Engineer: The target is a bacterial peptidyl-prolyl cis-trans isomerase, with this sequence: MNIKLIAFLGASAAALAHAQAPAPSKPADTKAATASATPSKEASKVITTASGLKMEDTKVGTGAEAKAGQLATVHYTGWLWVDGKRGNKFDSSKDRGEPFGFPLGGGRVIKGWDEGVQGMKIGGTRILTIPPELGYGARGAGGVIPPNATLQFEVELLGVK

The starting minibinder is: PSGAKFMMVMLYFQSRLRRAVKEGEEAIERLKREVYEKFGKMFESREEFDEVWREIIEFMRSQ

Here is the predicted structure of the unmutated complex.
Amino acid sequence: MNIKLIAFLGASAAALAHAQAPAPSKPADTKAATASATPSKEASKVITTASGLKMEDTKVGTGAEAKAGQLATVHYTGWLWVDGKRGNKFDSSKDRGEPFGFPLGGGRVIKGWDEGVQGMKIGGTRILTIPPELGYGARGAGGVIPPNATLQFEVELLGVK
Amino acid sequence: PSGAKFMMVMLYFQSRLRRAVKEGEEAIERLKREVYEKFGKMFESREEFDEVWREIIEFMRSQ
């Protein structure tokens, strides 16, 4: 019994299963299983991205879509997120009556904003719950944002250009 | 990254930045000192602060 050749390459002899059993077995490409990804998540209000960002559209806009490289103009309100719920408001552009403009995807805002504002449409409102690694991290920001803070923003997209 | 630092300064000082740019270079320099006093520890170095500051002023002037 000198079956030296089959030691490793014979492991892929799954192709030989074709010849052994008269009944064809199909190594089903589970492509049909991915059909479940087609249905819209009609009931899902909150999406968690791979980065850990949570997003919830409370109003879907009808205007132009915000894309990286554009100047985005928003109104926003920011809260600390404490013990799984919205804490105190730390800032709002609405209190000043002045929108905030920034170069989207340009690294001029926290990562949660650069990720979370992309794909919004003008007239839309999105709630971003931002873990510290996508926000101000372990350092925080000058006594305004404590270390390791999770933040929540409500962002209204007013324009792109 | 400098984006969070840029943003914090902008969020906290936006209206004062707009005024300083309108008033001119002397107002900008006075505000720069005040911003550094408040947020200087957020930056790794004075050089980093100066670079982020330059970017903020350039952005504000483009508005």

Analyst: Every structure and binding change here is a computational prediction, not an observation.

Engineer: In the first trial, how do the binder substitutions Phe6 to Gln, Met7 to Trp and Gln14 to Tyr affect recognition?

Analyst: Predicted recognition suffers badly, and no reliable pose emerges. Originally, Phe6 lies against the target's Arg108, Met7 nestles against its Val109, Ile110 and Trp113, and Gln14 hydrogen-bonds to its Pro99 backbone. Any of these substitutions could be responsible.

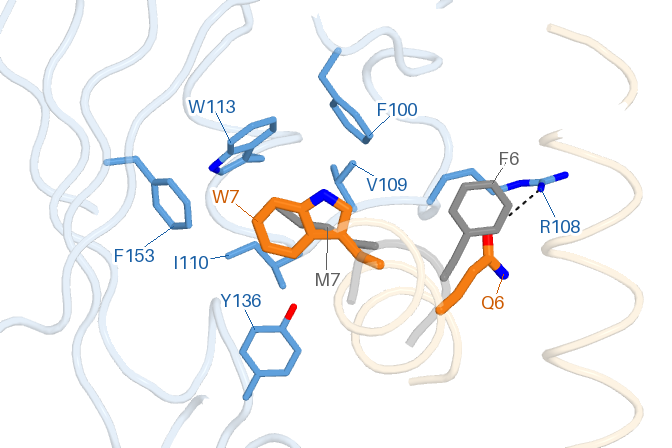
Met7 to Trp and Phe6 to Gln near the target's Arg108, Val109 and Trp113, with old side chains gray, new ones orange and target residues blue. Each close-up shows one of several predicted models, with close polar atoms joined by dashes; only those that persist from model to model count as bonds in the text.

Engineer: Is binding enhanced by Leu11 to Asn with Phe43 to Leu?

Analyst: No, it is predicted to be greatly diminished, with no dependable pose. Leu11 rests on the target's aromatic Tyr76 and Phe100, whereas Phe43 only grazes its Arg139. Putting polar Asn on that greasy patch is the likelier problem.

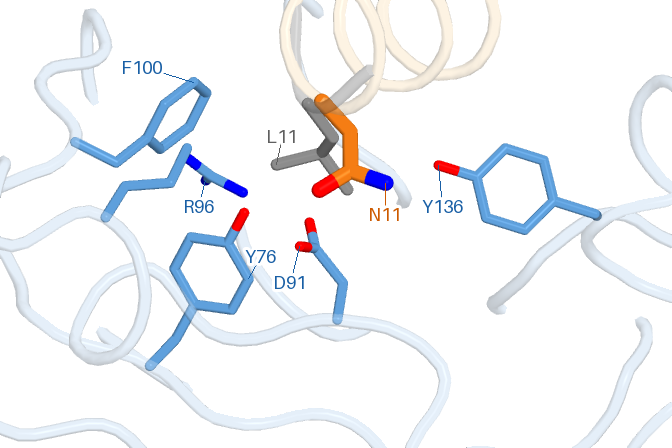
Leu11 to Asn, overlaid on the earlier pose, near the target's Tyr76 and Phe100.

Engineer: So if I introduce Gly3 to Pro and Glu44 to Asp, does binding go down?

Analyst: No, it holds steady in the model, and the running best stays. Gly3's backbone hydrogen bond to the target's Gly107 gives way to proline packing against Gly107, Arg108 and Val109, perhaps an even trade. Asp44 keeps Glu44's salt bridge to the target's Arg139.

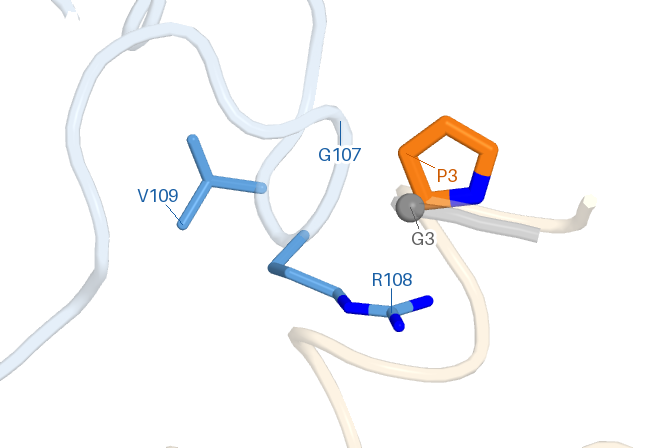
Gly3 to Pro beside the target's Gly107, Arg108 and Val109.

Engineer: Would a variant with Lys38 to Met and Met42 to Asn beat the running best?

Analyst: Probably not; it is predicted to fall short. In the second helix, Lys38's faint contact with the target's Gly142 disappears. Met42 leans on the target's Ala141, while shorter Asn only brushes that loop, which may explain the loss.

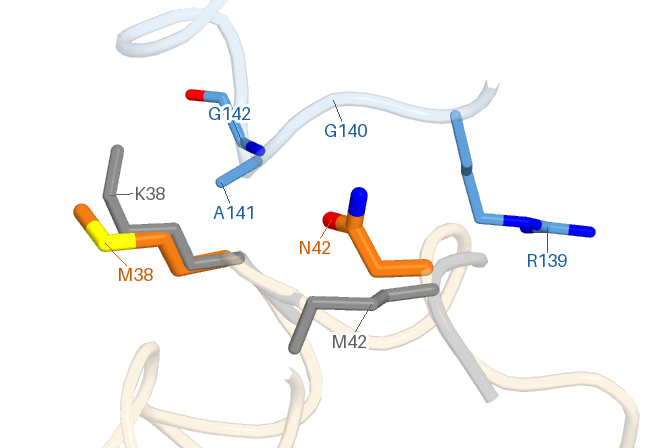
Met42 to Asn and Lys38 to Met by the target's Arg139 to Gly142 loop.

Engineer: Can I order Gly3 to Trp without worrying about losing binding?

Analyst: No, predicted binding drops sharply, leaving no trustworthy pose. Gly3 sits backbone to backbone with the target's Gly107. Proline was accommodated, but a large indole probably cannot fit.

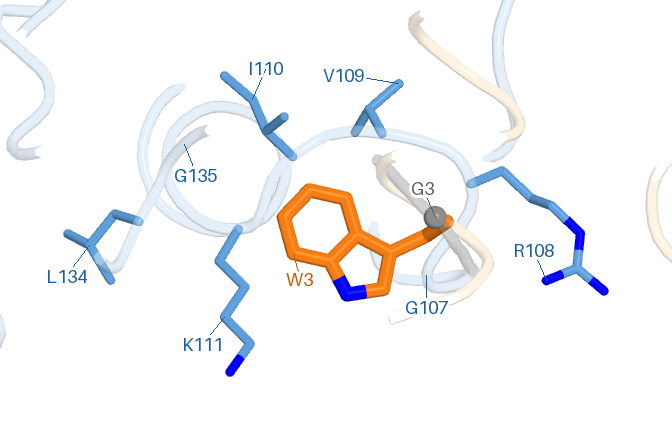
Gly3 to Trp, overlaid on the earlier pose, near the target's Gly107 to Lys111.

Engineer: Could you help me understand the effect of Phe6 to Tyr on recognition?

Analyst: Predicted recognition improves, making this the running best. Both rings lie against the target's Arg108, and the added hydroxyl shows no new bond, so the contacts don't explain the gain.

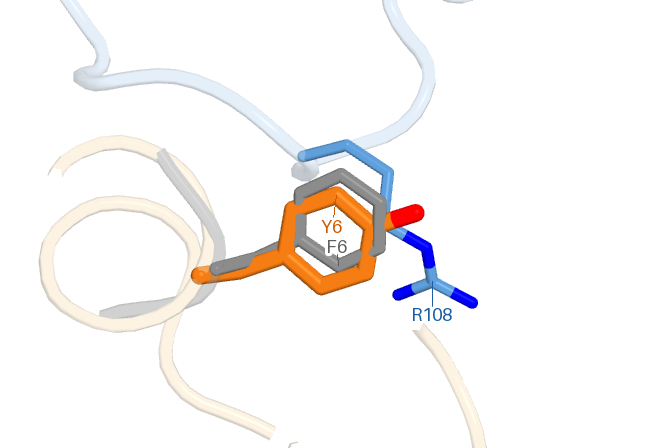
Phe6 to Tyr beside the target's Arg108.

Engineer: Do Tyr6 to Arg and Arg18 to Tyr enhance binding?

Analyst: No, modelled binding is much diminished. Arg6 replaces packing with a positive charge beside the target's Arg108, and Tyr18 forfeits the salt bridge to its Glu98. The binder's Glu55 also loses its bridge to Arg108. Disrupted electrostatics at both sites plausibly contribute.

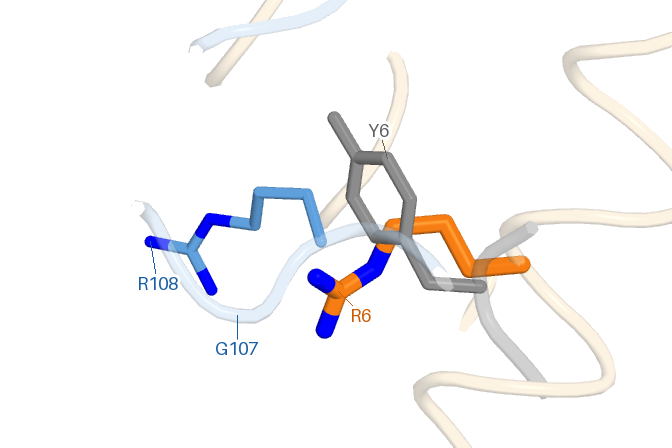
Tyr6 to Arg near the target's Gly107 and Arg108.

Engineer: If I introduce Lys5 to Arg, Tyr12 to Met and Met42 to Tyr, does binding go down?

Analyst: No, the prediction goes up, and all three join the running best. Arg5, like Lys5, sits near the target's positive Arg139, but also packs against it and hydrogen-bonds to the Gly140 backbone. Tyr42 trades contact with the target's Ala141 for packing on Gly142 and hydrogen bonds to Arg139 and the Gly143 backbone.

Met12 gives up a bond to the target's Phe90 backbone, keeps Val144 and adds Gly142, while the binder's Met8 sheds some packing. Glycines leave backbone accessible, so gripping this loop may be what helps, though no single substitution can take credit.

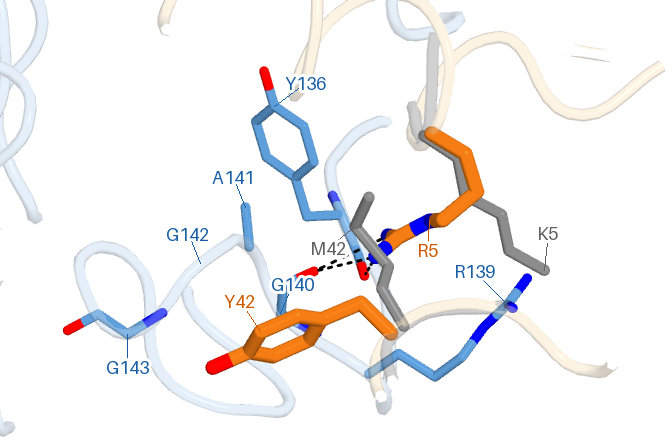
Met42 to Tyr and Lys5 to Arg along the target's Arg139 to Gly143, with the old binder overlaid on the new pose.

Engineer: Would Glu55 to Ile beat the running best?

Analyst: Probably not; they come out even in the model, so Glu55 stays. This third-helix position swaps a salt bridge to the target's Arg108 for packing against it. Arginine offers both charge and a hydrocarbon stem, so either partner may serve.

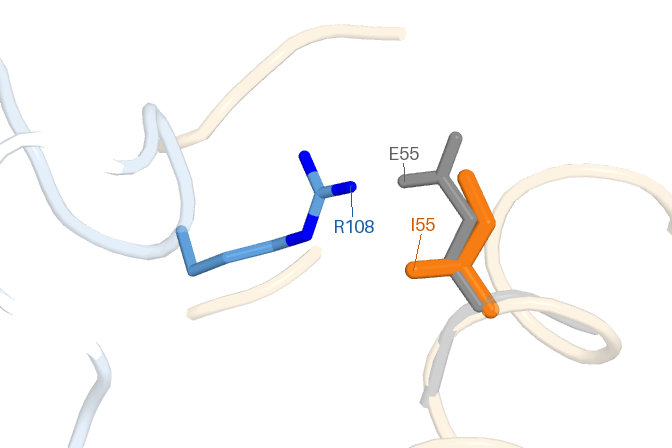
Glu55 to Ile beside the target's Arg108.

Engineer: Can I order Tyr6 to Ile with Tyr42 to Gln without losing binding?

Analyst: Yes, binding is predicted to improve, and this becomes the running best. Ile6 still packs against the target's Arg108, so a ring seems unnecessary. Gln42 keeps Tyr42's backbone bond to the target's Arg139 and its packing on Gly142, but bonds to the backbone of Gly142 instead of Gly143. Either substitution could supply the gain.

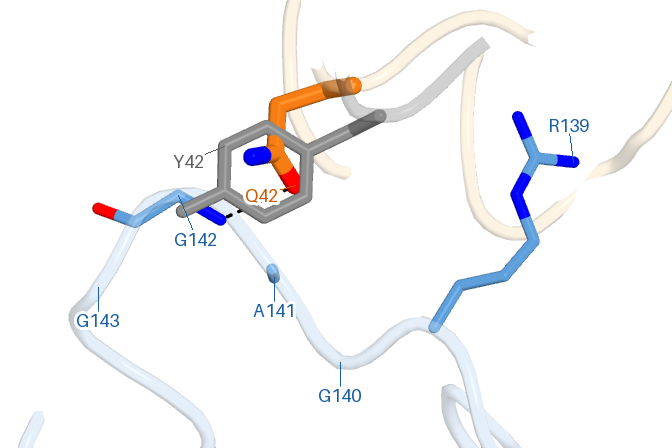
Tyr42 to Gln along the target's Arg139 to Gly143.

Engineer: What does Leu11 to Met do to recognition?

Analyst: Predicted recognition looks essentially the same, so Leu11 stays. Met keeps the contacts with the target's Tyr76 and Phe100 and also reaches Trp113. This aromatic patch apparently accepts either hydrophobic chain.

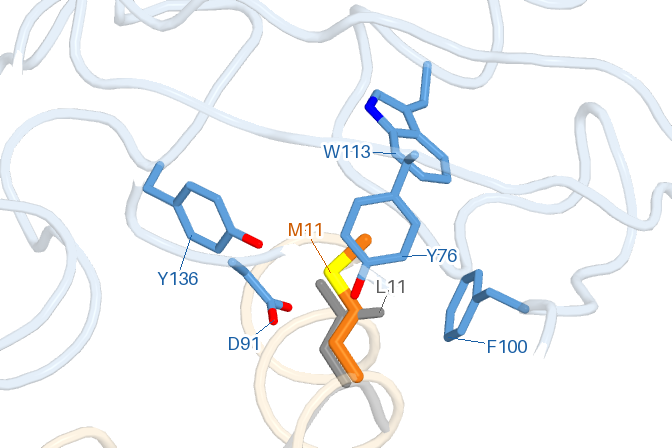
Leu11 to Met among the target's Tyr76, Phe100 and Trp113.

Engineer: Is binding enhanced by Leu11 to Glu, Glu44 to Asp and Phe59 to Leu?

Analyst: No, it is predicted to be diminished. Glu11 hydrogen-bonds to the target's Tyr136 but abandons the aromatic packing and approaches negative Asp91. Phe59 covers the target's Leu71, Gly101, Phe102 and Pro103, whereas Leu reaches only Pro103. Those losses probably outweigh Asp44's salt bridge to the target's Arg139.

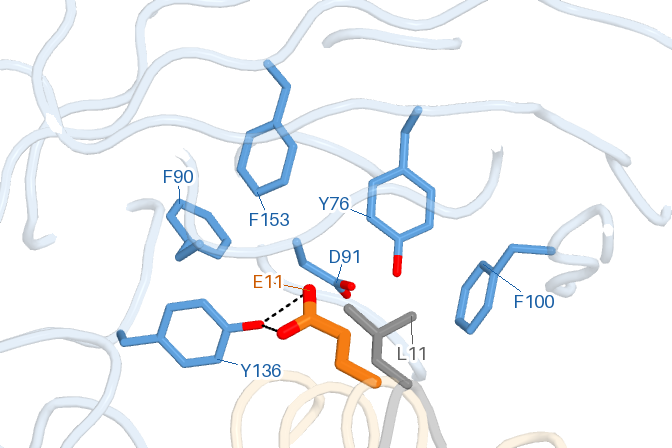
Leu11 to Glu near the target's Tyr76, Asp91, Phe100 and Tyr136.

Engineer: Does binding go down with Gly3 to Tyr, Gln42 to Met and Glu44 to Phe?

Analyst: Yes, it drops steeply in the prediction, with no convincing pose. Gln42 and Glu44 both engage the target's Arg139 loop, and Gly3 skims its Gly107 to Ile110 stretch. Given the Trp result, I suspect crowding at position 3, though it isn't isolated here.

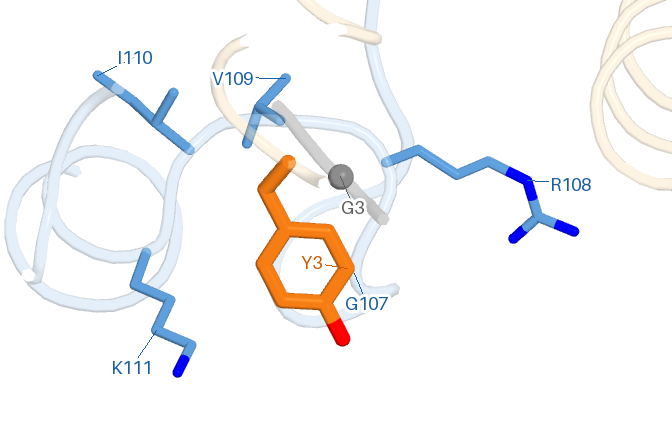
Gly3 to Tyr, overlaid on the earlier pose, near the target's Gly107 to Lys111.

Engineer: Would Met7 to Leu, Gln14 to Ser and Gln42 to Tyr beat the running best?

Analyst: Probably not; they are predicted to fall far short. Leu7 gains the target's Phe100 but loses Trp113. Gln14 hydrogen-bonds to the target's Glu98 and Pro99 backbone and lies against Phe100, while short Ser hardly reaches the surface. Tyr42 regains its earlier contacts, so the other substitutions look more suspect.

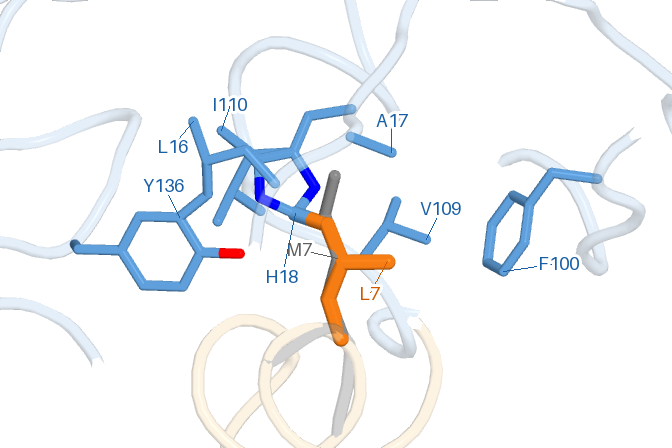
Met7 to Leu near the target's Phe100, Val109 and Ile110, with the old binder overlaid on the new pose.

Engineer: Can I order Gly3 to Lys, Arg5 to Tyr and Met10 to Phe without losing binding?

Analyst: No, expected binding drops heavily, and the pose is unresolved. Lys brings bulk and positive charge near the target's Arg108, Tyr removes the arginine that bonds to its Gly140, and Phe alters Met10's fit against its Phe100. Their effects can't be separated.

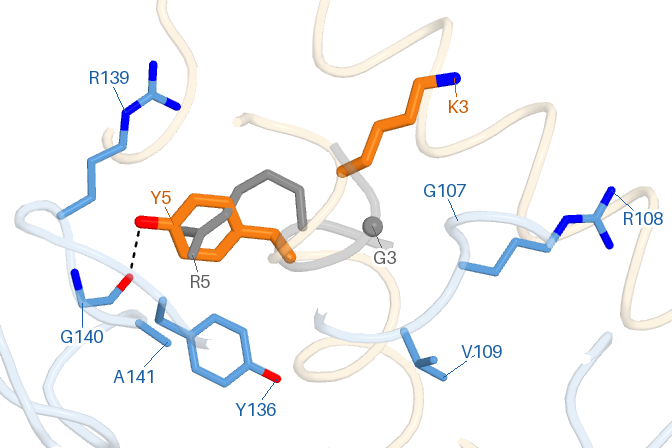
Arg5 to Tyr and Gly3 to Lys near the target's Arg108, Arg139 and Gly140.

Engineer: How does Met7 to Ile affect recognition?

Analyst: Predicted recognition suffers greatly. Ile keeps the target's Val109 and Trp113, loses Ile110, and picks up Phe100 and Tyr136. The contacts alone don't explain so large a loss; unbranched, flexible methionine may simply fit this pocket better.

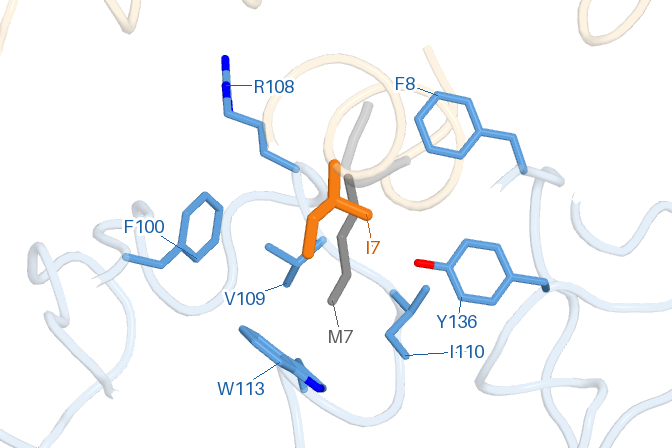
Met7 to Ile among the target's Phe100, Val109, Ile110, Trp113 and Tyr136.

Engineer: Is binding enhanced by Arg5 to Lys with Gln14 to Gly?

Analyst: No, predicted binding is greatly diminished, and the pose shifts. Lys5 remains near the target's positive Arg139 without Arg5's packing or its bond to Gly140. Gly14 loses Gln14's hold on the target's Glu98, Pro99 and Phe100, and may also loosen the helix. The binder's Glu44 and Glu48 let go of Arg139 too.

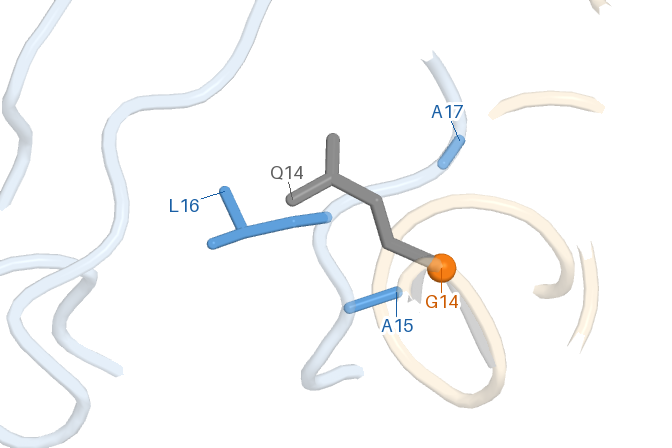
Gln14 to Gly with the target's Ala15, Leu16 and Ala17, the old binder overlaid on the new pose.

Engineer: Which design is best overall?

Analyst: The one carrying Lys5 to Arg, Phe6 to Ile, Tyr12 to Met and Met42 to Gln. It is predicted to bind far better than the start, with a confidently modelled interface.

Its sequence is: PSGARIMMVMLMFQSRLRRAVKEGEEAIERLKREVYEKFGKQFESREEFDEVWREIIEFMRSQ

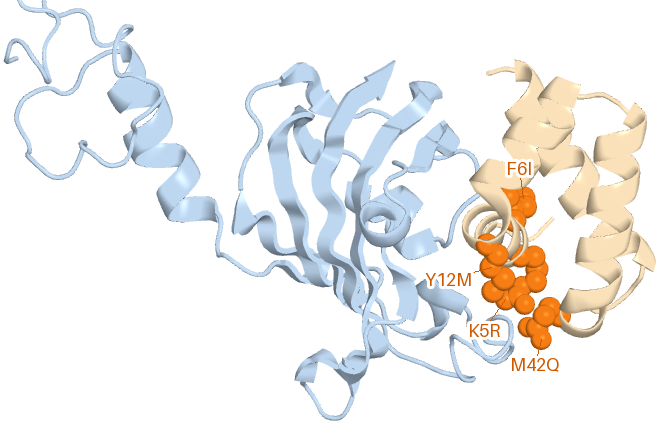
The final complex, target pale blue and binder pale orange, with side chains that differ from the start as orange spheres.

Engineer: What does this target want from a binder?

Analyst: The predictions favor a hydrophobic face on the binder's first helix: Met7 against the target's Val109, Ile110 and Trp113, Leu or Met at 11 against Tyr76 and Phe100, and Ile or Tyr at 6 against Arg108. In the third helix, Phe59 covers the target's strand around Pro103.

Around that core, they favor long polar side chains, although the evidence comes from combined substitutions. The binder's Arg5 and Gln42 hold the target's Arg139 to Gly142 loop, while its Gln14 and Arg18 engage the target's Glu98.

They disfavor bulk at binder position 3, where Gly or Pro fits, and replacing Met7, even with Ile. Less certainly, they argue against positive charge at 6, polar residues at 11 and short side chains at 14.